# Substitutions in a minibinder against ribosomal protein uL5

The target is large ribosomal subunit protein uL5.

Target sequence: MAKNLRKEFKTKIAKDLMSTLGYKNQLEVPMLKKIVVNMGMGEAMSDSKYLDSGLNDMKTITGQKPLITRAKKSIATYKIREGGPVGCIVTLRGQRMYDFFSKLVNLVLPRLRDFKGVSPKSFDGRGSYNLGLKEQIVFPEIKYDKVDNVRGMDIAIVTTARTNKEGLELLKALGMPFRK

Starting minibinder sequence: MIEIARQNVEYYEKEGMSESQVKWAKQYQLRFFRPVLDELTEEEREVYEKIKRAKTAEELLRYMKELLELYERGQ

Predicted starting complex, target first:
Amino acid sequence: MAKNLRKEFKTKIAKDLMSTLGYKNQLEVPMLKKIVVNMGMGEAMSDSKYLDSGLNDMKTITGQKPLITRAKKSIATYKIREGGPVGCIVTLRGQRMYDFFSKLVNLVLPRLRDFKGVSPKSFDGRGSYNLGLKEQIVFPEIKYDKVDNVRGMDIAIVTTARTNKEGLELLKALGMPFRK
Amino acid sequence: MIEIARQNVEYYEKEGMSESQVKWAKQYQLRFFRPVLDELTEEEREVYEKIKRAKTAEELLRYMKELLELYERGQ
């Protein structure tokens, strides 16, 4: 993996962004704050084996132990009880955040079938970005023949950017493959 | 970055490259080799330029594989 993205940001990318965004002080330059990864496991209520499997997938992908997400209310139609497991979540910061970002943009995204770039419009209005992946199997750490269920993932890339334009320029400079 | 370039070529060799992947696969490979561009032999540089001009998945993967084979042979 590209283990030096954090260092490259500090030594080069931040300075380039300062010029592109018109800032005179490097402390004004937006940066990655955290990456929140959420994996849905609706099947976990029917069999605890699926819960353990999904937690292991998340730990394998992110290198960090996830927290179980639980239903706030019972949903009888889907056989979901209040407090029952519905997924897992991990919050990545620091070096693990940069390592995950580099893996996502350099290994995962180029391998997606029919990939034409990620949308430049998936910002939340405050410069943070949201990306959905349909299948965890796109990550190289996941062994296809050992997968029990295909699970979708939602990835929130939280930044210190104040506007969507700042966020776009930050992620572009970090290697995010935005479509035109 | 050359290690990542190799991993992606190995992936495409095993799984195949779709025509919709051509644009971004090309841009990634060119970016991965950019830091070592001045170190490439004349033969390697010629293949690098063929990657830029490749238009089909079969063509692109062939040149990507050729560049890695030449570069790694020279290491």

All structures and binding effects described here are predicted by computation rather than measured in a laboratory.

## Helix 2 beside target Phe115

Our calculations indicate that Trp24Met is roughly neutral toward complex formation, so the starting design remains the reference, the best design so far. Binder Trp24 lies against target Phe115, Lys116, Gly117, Pro177 and Phe178 and hydrogen-bonds to the Lys116 backbone. Methionine keeps only the packing with Phe115, Lys116 and Pro177, and binder Asn8 loses a hydrogen bond to target Arg111. The retained packing may be what matters most.

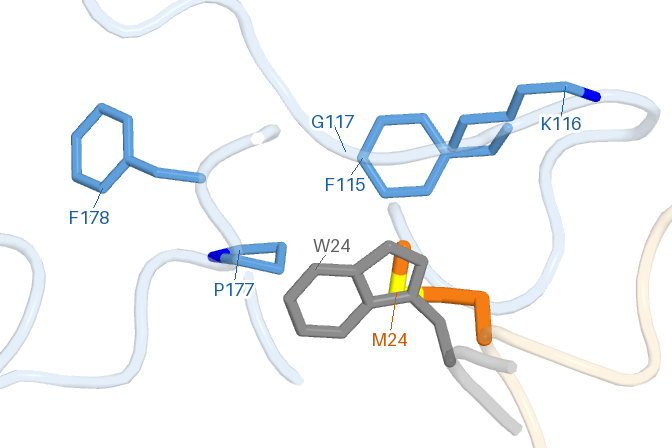
Trp24Met near target Phe115, Lys116 and Pro177, with the old side chain gray, the new one orange and target residues blue. Only one of the repeated predictions is pictured each time, with dashes for its possible hydrogen bonds; the discussion ignores those that don't recur across predictions.

## Both helices around target Asn106

Swapping in Asn8Lys gives a much weaker predicted binder. Asn8, in binder helix 1, hydrogen-bonds to target Arg111 and the backbone of target Asn106. The lysine candidate cannot be placed reliably, perhaps because its positive charge would approach Arg111.

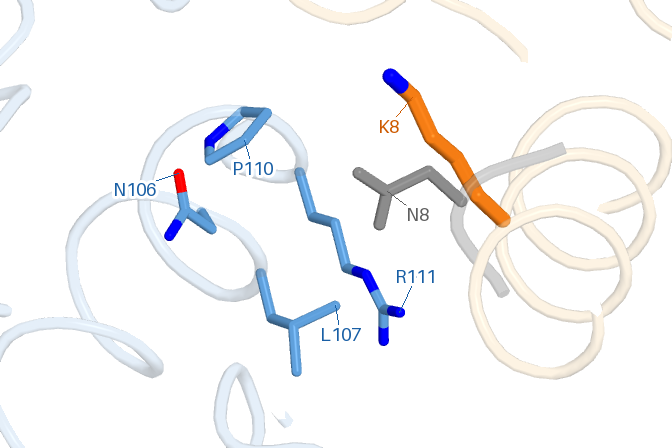
Asn8Lys superposed on the reference pose, with target Asn106 and Arg111.

With Asn8Asp/Phe32Met, modelled binding weakens sharply, and no dependable complex emerges. Aspartate lacks the amide that can donate a hydrogen bond to the target backbone, while methionine replaces a helix 2 ring resting on target Asn106. Either substitution, or both, could be responsible.

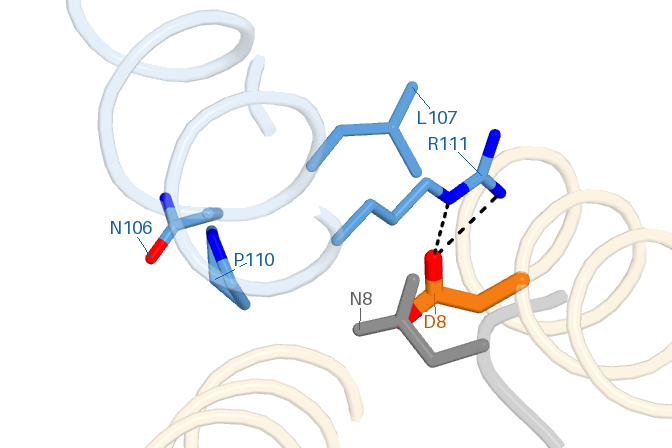
Asn8Asp with target Asn106, Leu107, Pro110 and Arg111.

Predicted affinity after Phe32Gln is greatly reduced. The binding geometry becomes uncertain, suggesting that a flexible, polar amide cannot replace the flat face that binder Phe32 presents to target Asn106.

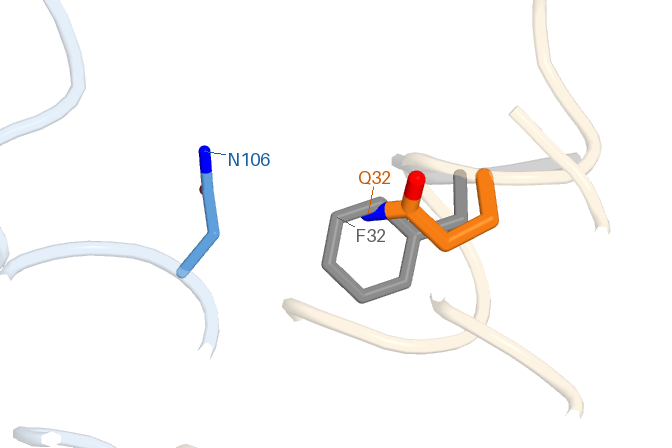
Phe32Gln overlaid on the reference pose beside target Asn106.

The Arg31Tyr candidate has far weaker computed binding than the reference. Arg31, in binder helix 2, hydrogen-bonds to target Asn106, whereas the tyrosine candidate has no trustworthy placement. A rigid ring probably cannot position a donor as the long, flexible arginine does.

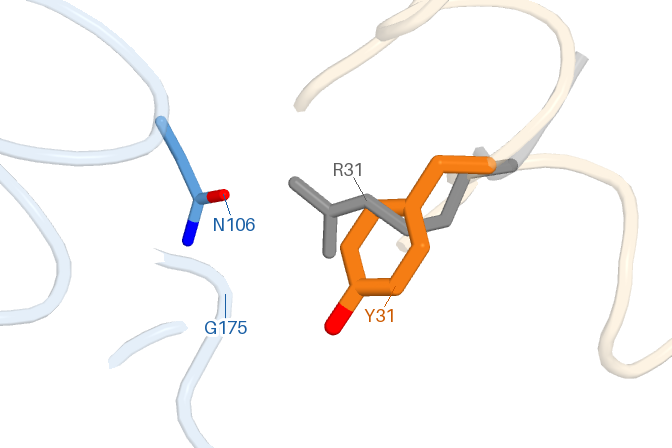
Arg31Tyr with target Asn106 and Gly175.

## Helix 1 beside target Pro110

The calculations indicate that Tyr12Phe favors complex formation, and this candidate becomes the reference. Binder Tyr12 hydrogen-bonds to the backbone of target Pro110, whereas phenylalanine, lacking the hydroxyl, only grazes that residue. The contacts do not explain the gain, though the bond may not have repaid the cost of removing water from the hydroxyl.

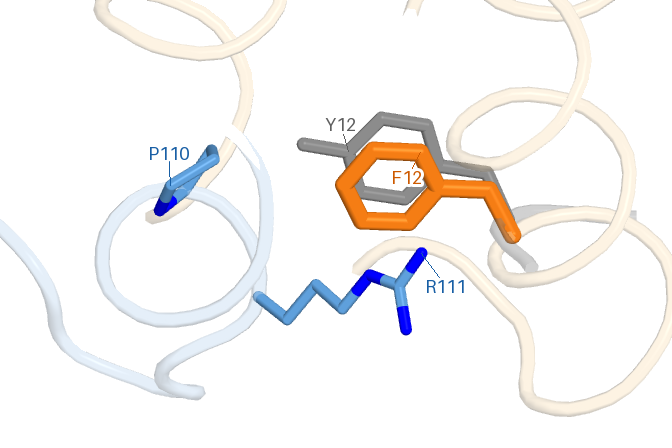
Tyr12Phe with target Pro110 and Arg111.

## The loop after helix 2

Introducing Pro35Arg leaves a much weaker predicted binder. Binder Pro35 has no persistent target contact, yet the arginine candidate yields no reliable complex. Proline restricts backbone rotation and may help shape the loop that follows the binding helix.

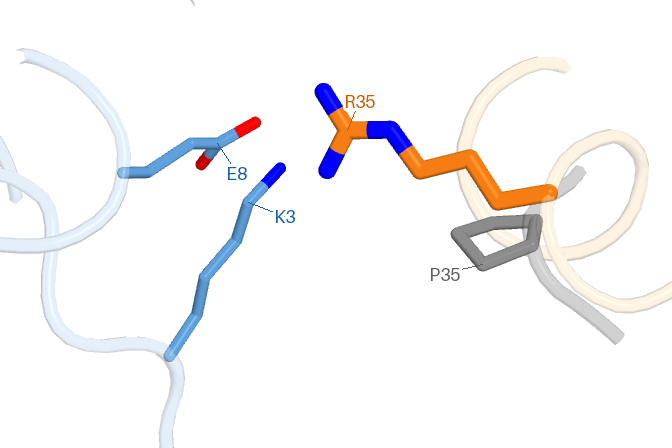
Pro35Arg superposed on the reference pose, with target Lys3 and Glu8.

## The amino terminus and helix 1

With Ile4Gln, predicted binding weakens. Binder Ile4 rests on target Asn106, while glutamine hydrogen-bonds to target Ser102 and Asn106 and lies against Asn106 and Leu107. Binder Tyr28 also gains contact with target Asn106, but binder Asn8 loses its bond to target Arg111. The new bonds may not offset that loss and the cost of burying an amide.

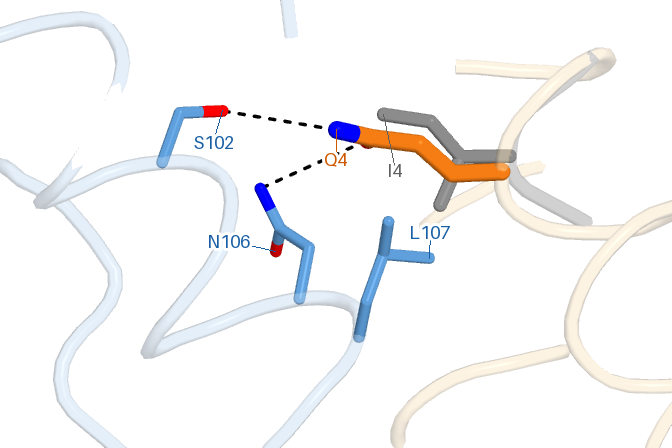
Ile4Gln with target Ser102, Asn106 and Leu107.

Computed affinity after Met1Glu is sharply reduced. The binder's terminal methionine only brushes target Met1 and Asn106, and the glutamate candidate cannot be positioned with confidence. A negative charge may be unwelcome here, but such light contacts hardly explain so large an effect.

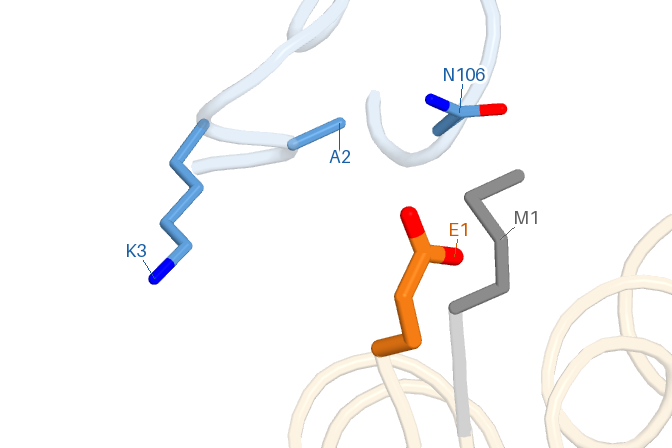
Met1Glu with target Ala2, Lys3 and Asn106.

For the Asn8Gln candidate, modelled binding is stronger than that of the reference, and the substitution is carried forward. Glutamine keeps the hydrogen bond to target Arg111, moves its backbone bond from target Asn106 to Leu107, and adds packing against Leu107 and Arg111. Unlike lysine or aspartate, it preserves the neutral amide, and its extra methylene apparently gives a better reach.

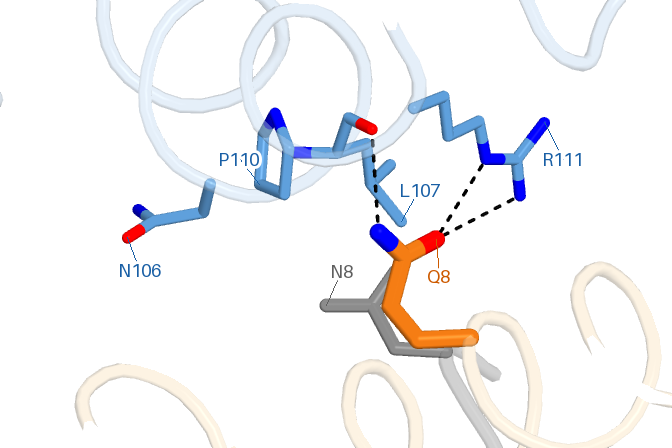
Asn8Gln with target Asn106, Leu107 and Arg111.

Our calculations indicate that Ile4Gln, now alongside binder Gln8, disfavors complex formation. In this reference, isoleucine contacts both target Asn106 and Leu107. Glutamine retains only Leu107, and binder Trp24 loses its hydrogen bond to the target Lys116 backbone. Losses in two backgrounds suggest that position 4 prefers a nonpolar side chain.

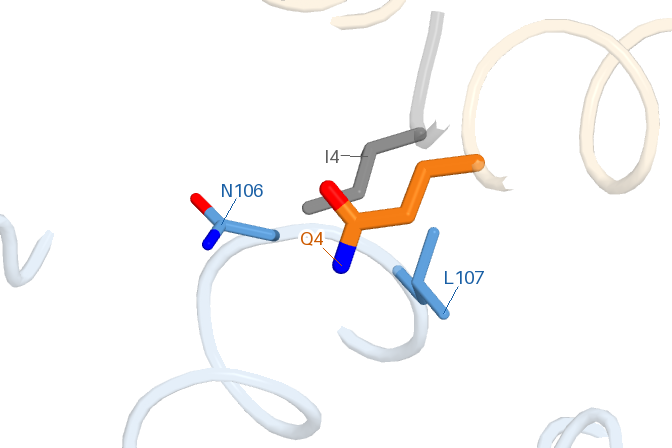
Ile4Gln with target Asn106 and Leu107.

## The binding face of helices 1 and 2

Swapping in Ile4Phe/Lys23Trp gives a stronger predicted binder, which becomes the reference. Binder Phe4 covers target Asn106 and Leu107, as isoleucine does, while neither lysine nor tryptophan at position 23 in helix 2 holds a stable target contact. The broader phenyl ring may pack better, but neither substitution can be credited alone.

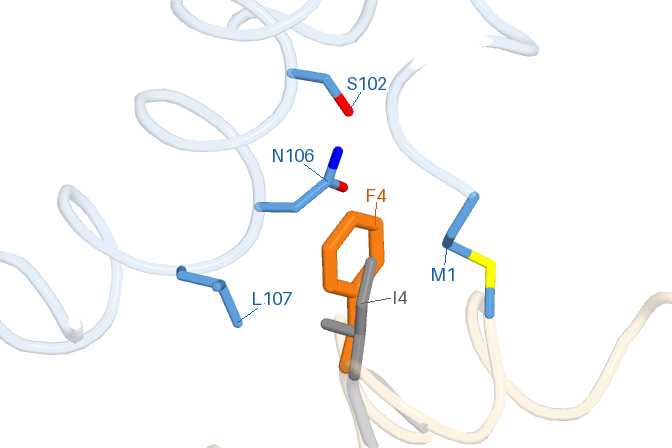
Ile4Phe with target Ser102, Asn106 and Leu107.

With Tyr28Thr, computed binding improves, and the reference is updated. Binder Tyr28, in helix 2, hydrogen-bonds to the target Val105 backbone and contacts Val105, Asn106, Pro110 and Pro177. Threonine keeps only Asn106 and Pro110, but binder Trp23 now settles against target Phe115, Lys116 and Gly117.

The smaller side chain may let helix 2 sit differently and bring Trp23 into reach. This apparently outweighs further losses: binder Gln7 and Gln8 stop packing against target Leu107 and Arg111, respectively, and binder Gln21 loses a hydrogen bond to the target Leu112 backbone.

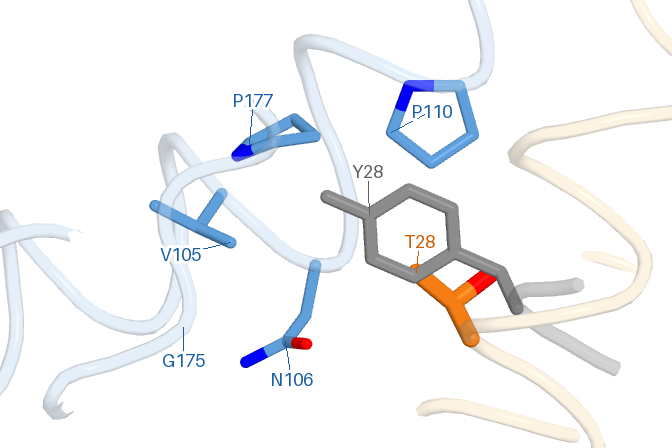
Tyr28Thr with target Val105, Asn106, Pro110 and Pro177.

## The loop facing the target's amino-terminal region

Predicted affinity after Pro35Arg is greatly reduced in this background too. Binder Pro35 only skims target Met1. Arginine packs and forms a salt bridge with target Glu8, hydrogen-bonds through its own backbone to target Lys12, and bonds to the target Ala173 backbone. Binder Phe4 and Gln7 also gain contacts, but binder Trp23 leaves target Phe115, Lys116 and Gly117. The loop may shift the binder away from more valuable packing.

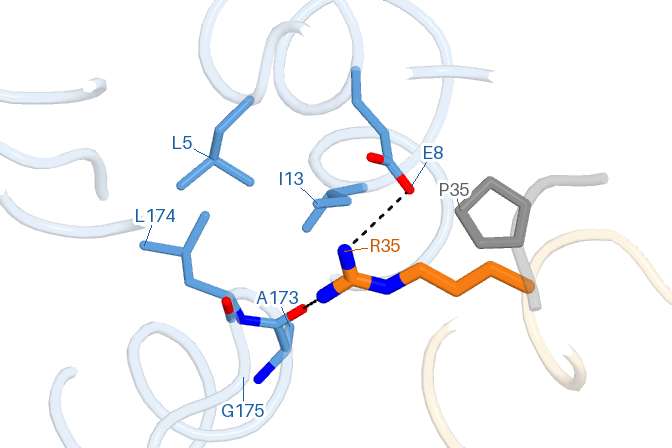
Pro35Arg with target Glu8 and Ala173, the reference binder overlaid on the new pose.

## Helix 1 along target Asn106 and Leu107

The Phe4Gln candidate is predicted to bind far more weakly than the reference. Glutamine stays against target Leu107 but trades the ring's packing on target Asn106 for hydrogen bonds to Ser102 and Asn106. Binder Gln7 and Gln8 regain packing, while binder Trp23 again loses its contacts. Added hydrogen bonds seem a poor exchange for nonpolar surface here.

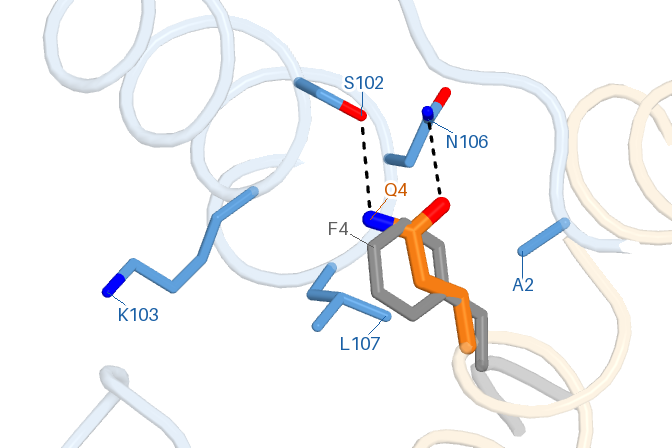
Phe4Gln with target Ser102, Asn106 and Leu107.

The calculations indicate that Gln8Asn strongly disfavors complex formation, leaving the reference unchanged. The shorter amide bonds to the target Asn106 backbone and gives up glutamine's contacts with target Leu107 and Arg111. Binder Gln7 and Ser20 gain contacts, but binder Trp23 loses target Phe115 and Gly117, and binder Trp24 loses a bond to the target Val105 backbone. Side-chain length here may thus influence how both helices sit.

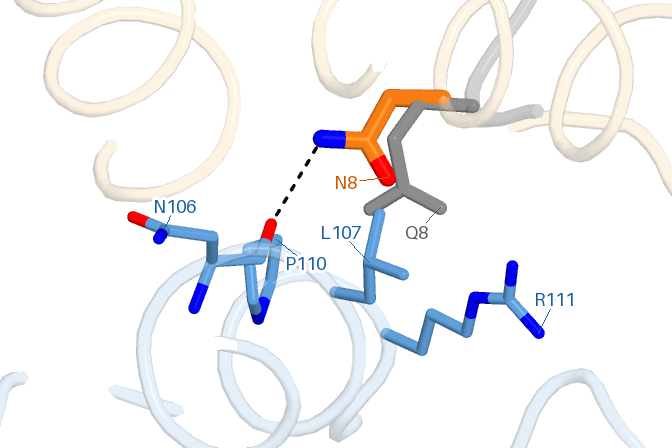
Gln8Asn with target Asn106, Leu107 and Arg111.

## The whole interface

The best design carries Ile4Phe/Asn8Gln/Tyr12Phe/Lys23Trp/Tyr28Thr. Its predicted binding is far better than that of the starting design, and its interface is modelled with confidence.

Final sequence: MIEFARQQVEYFEKEGMSESQVWWAKQTQLRFFRPVLDELTEEEREVYEKIKRAKTAEELLRYMKELLELYERGQ

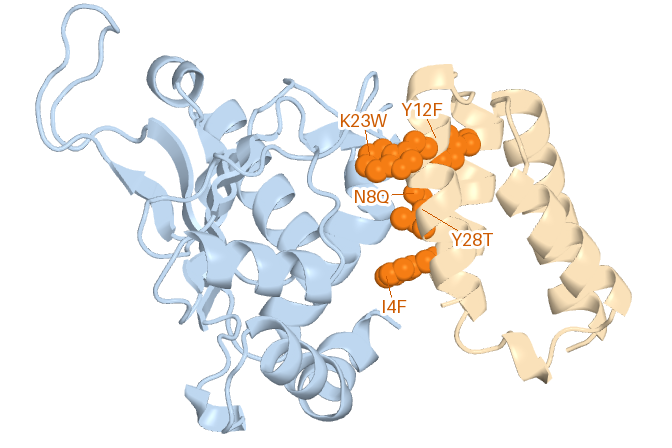
The final complex, with the target pale blue, the binder pale orange and side chains that differ from the start as orange spheres.

In binder helix 1, the predictions favor a nonpolar residue such as phenylalanine at position 4, against target Asn106 and Leu107. Position 8 does best with glutamine, a neutral amide long enough to reach both target Arg111 and the Leu107 backbone. Position 12 favors phenylalanine over tyrosine.

In helix 2, they favor large hydrophobic side chains over target Phe115 and Pro177, supplied by Trp23 and Trp24, together with a small threonine at 28. Methionine is tolerated at 24 in the starting design. Binder Arg31 and Phe32 are best kept against target Asn106. Binder Tyr11, Ser20 and Gln21 also engage the target's Arg111 to Asp114 stretch, but remain untested.

The predictions argue against glutamine at binder positions 4 or 32, lysine or a return to asparagine at 8, tyrosine at 31, glutamate at 1 and arginine at 35. They also caution against adding hydrogen bonds or a salt bridge at the expense of packing around target Phe115.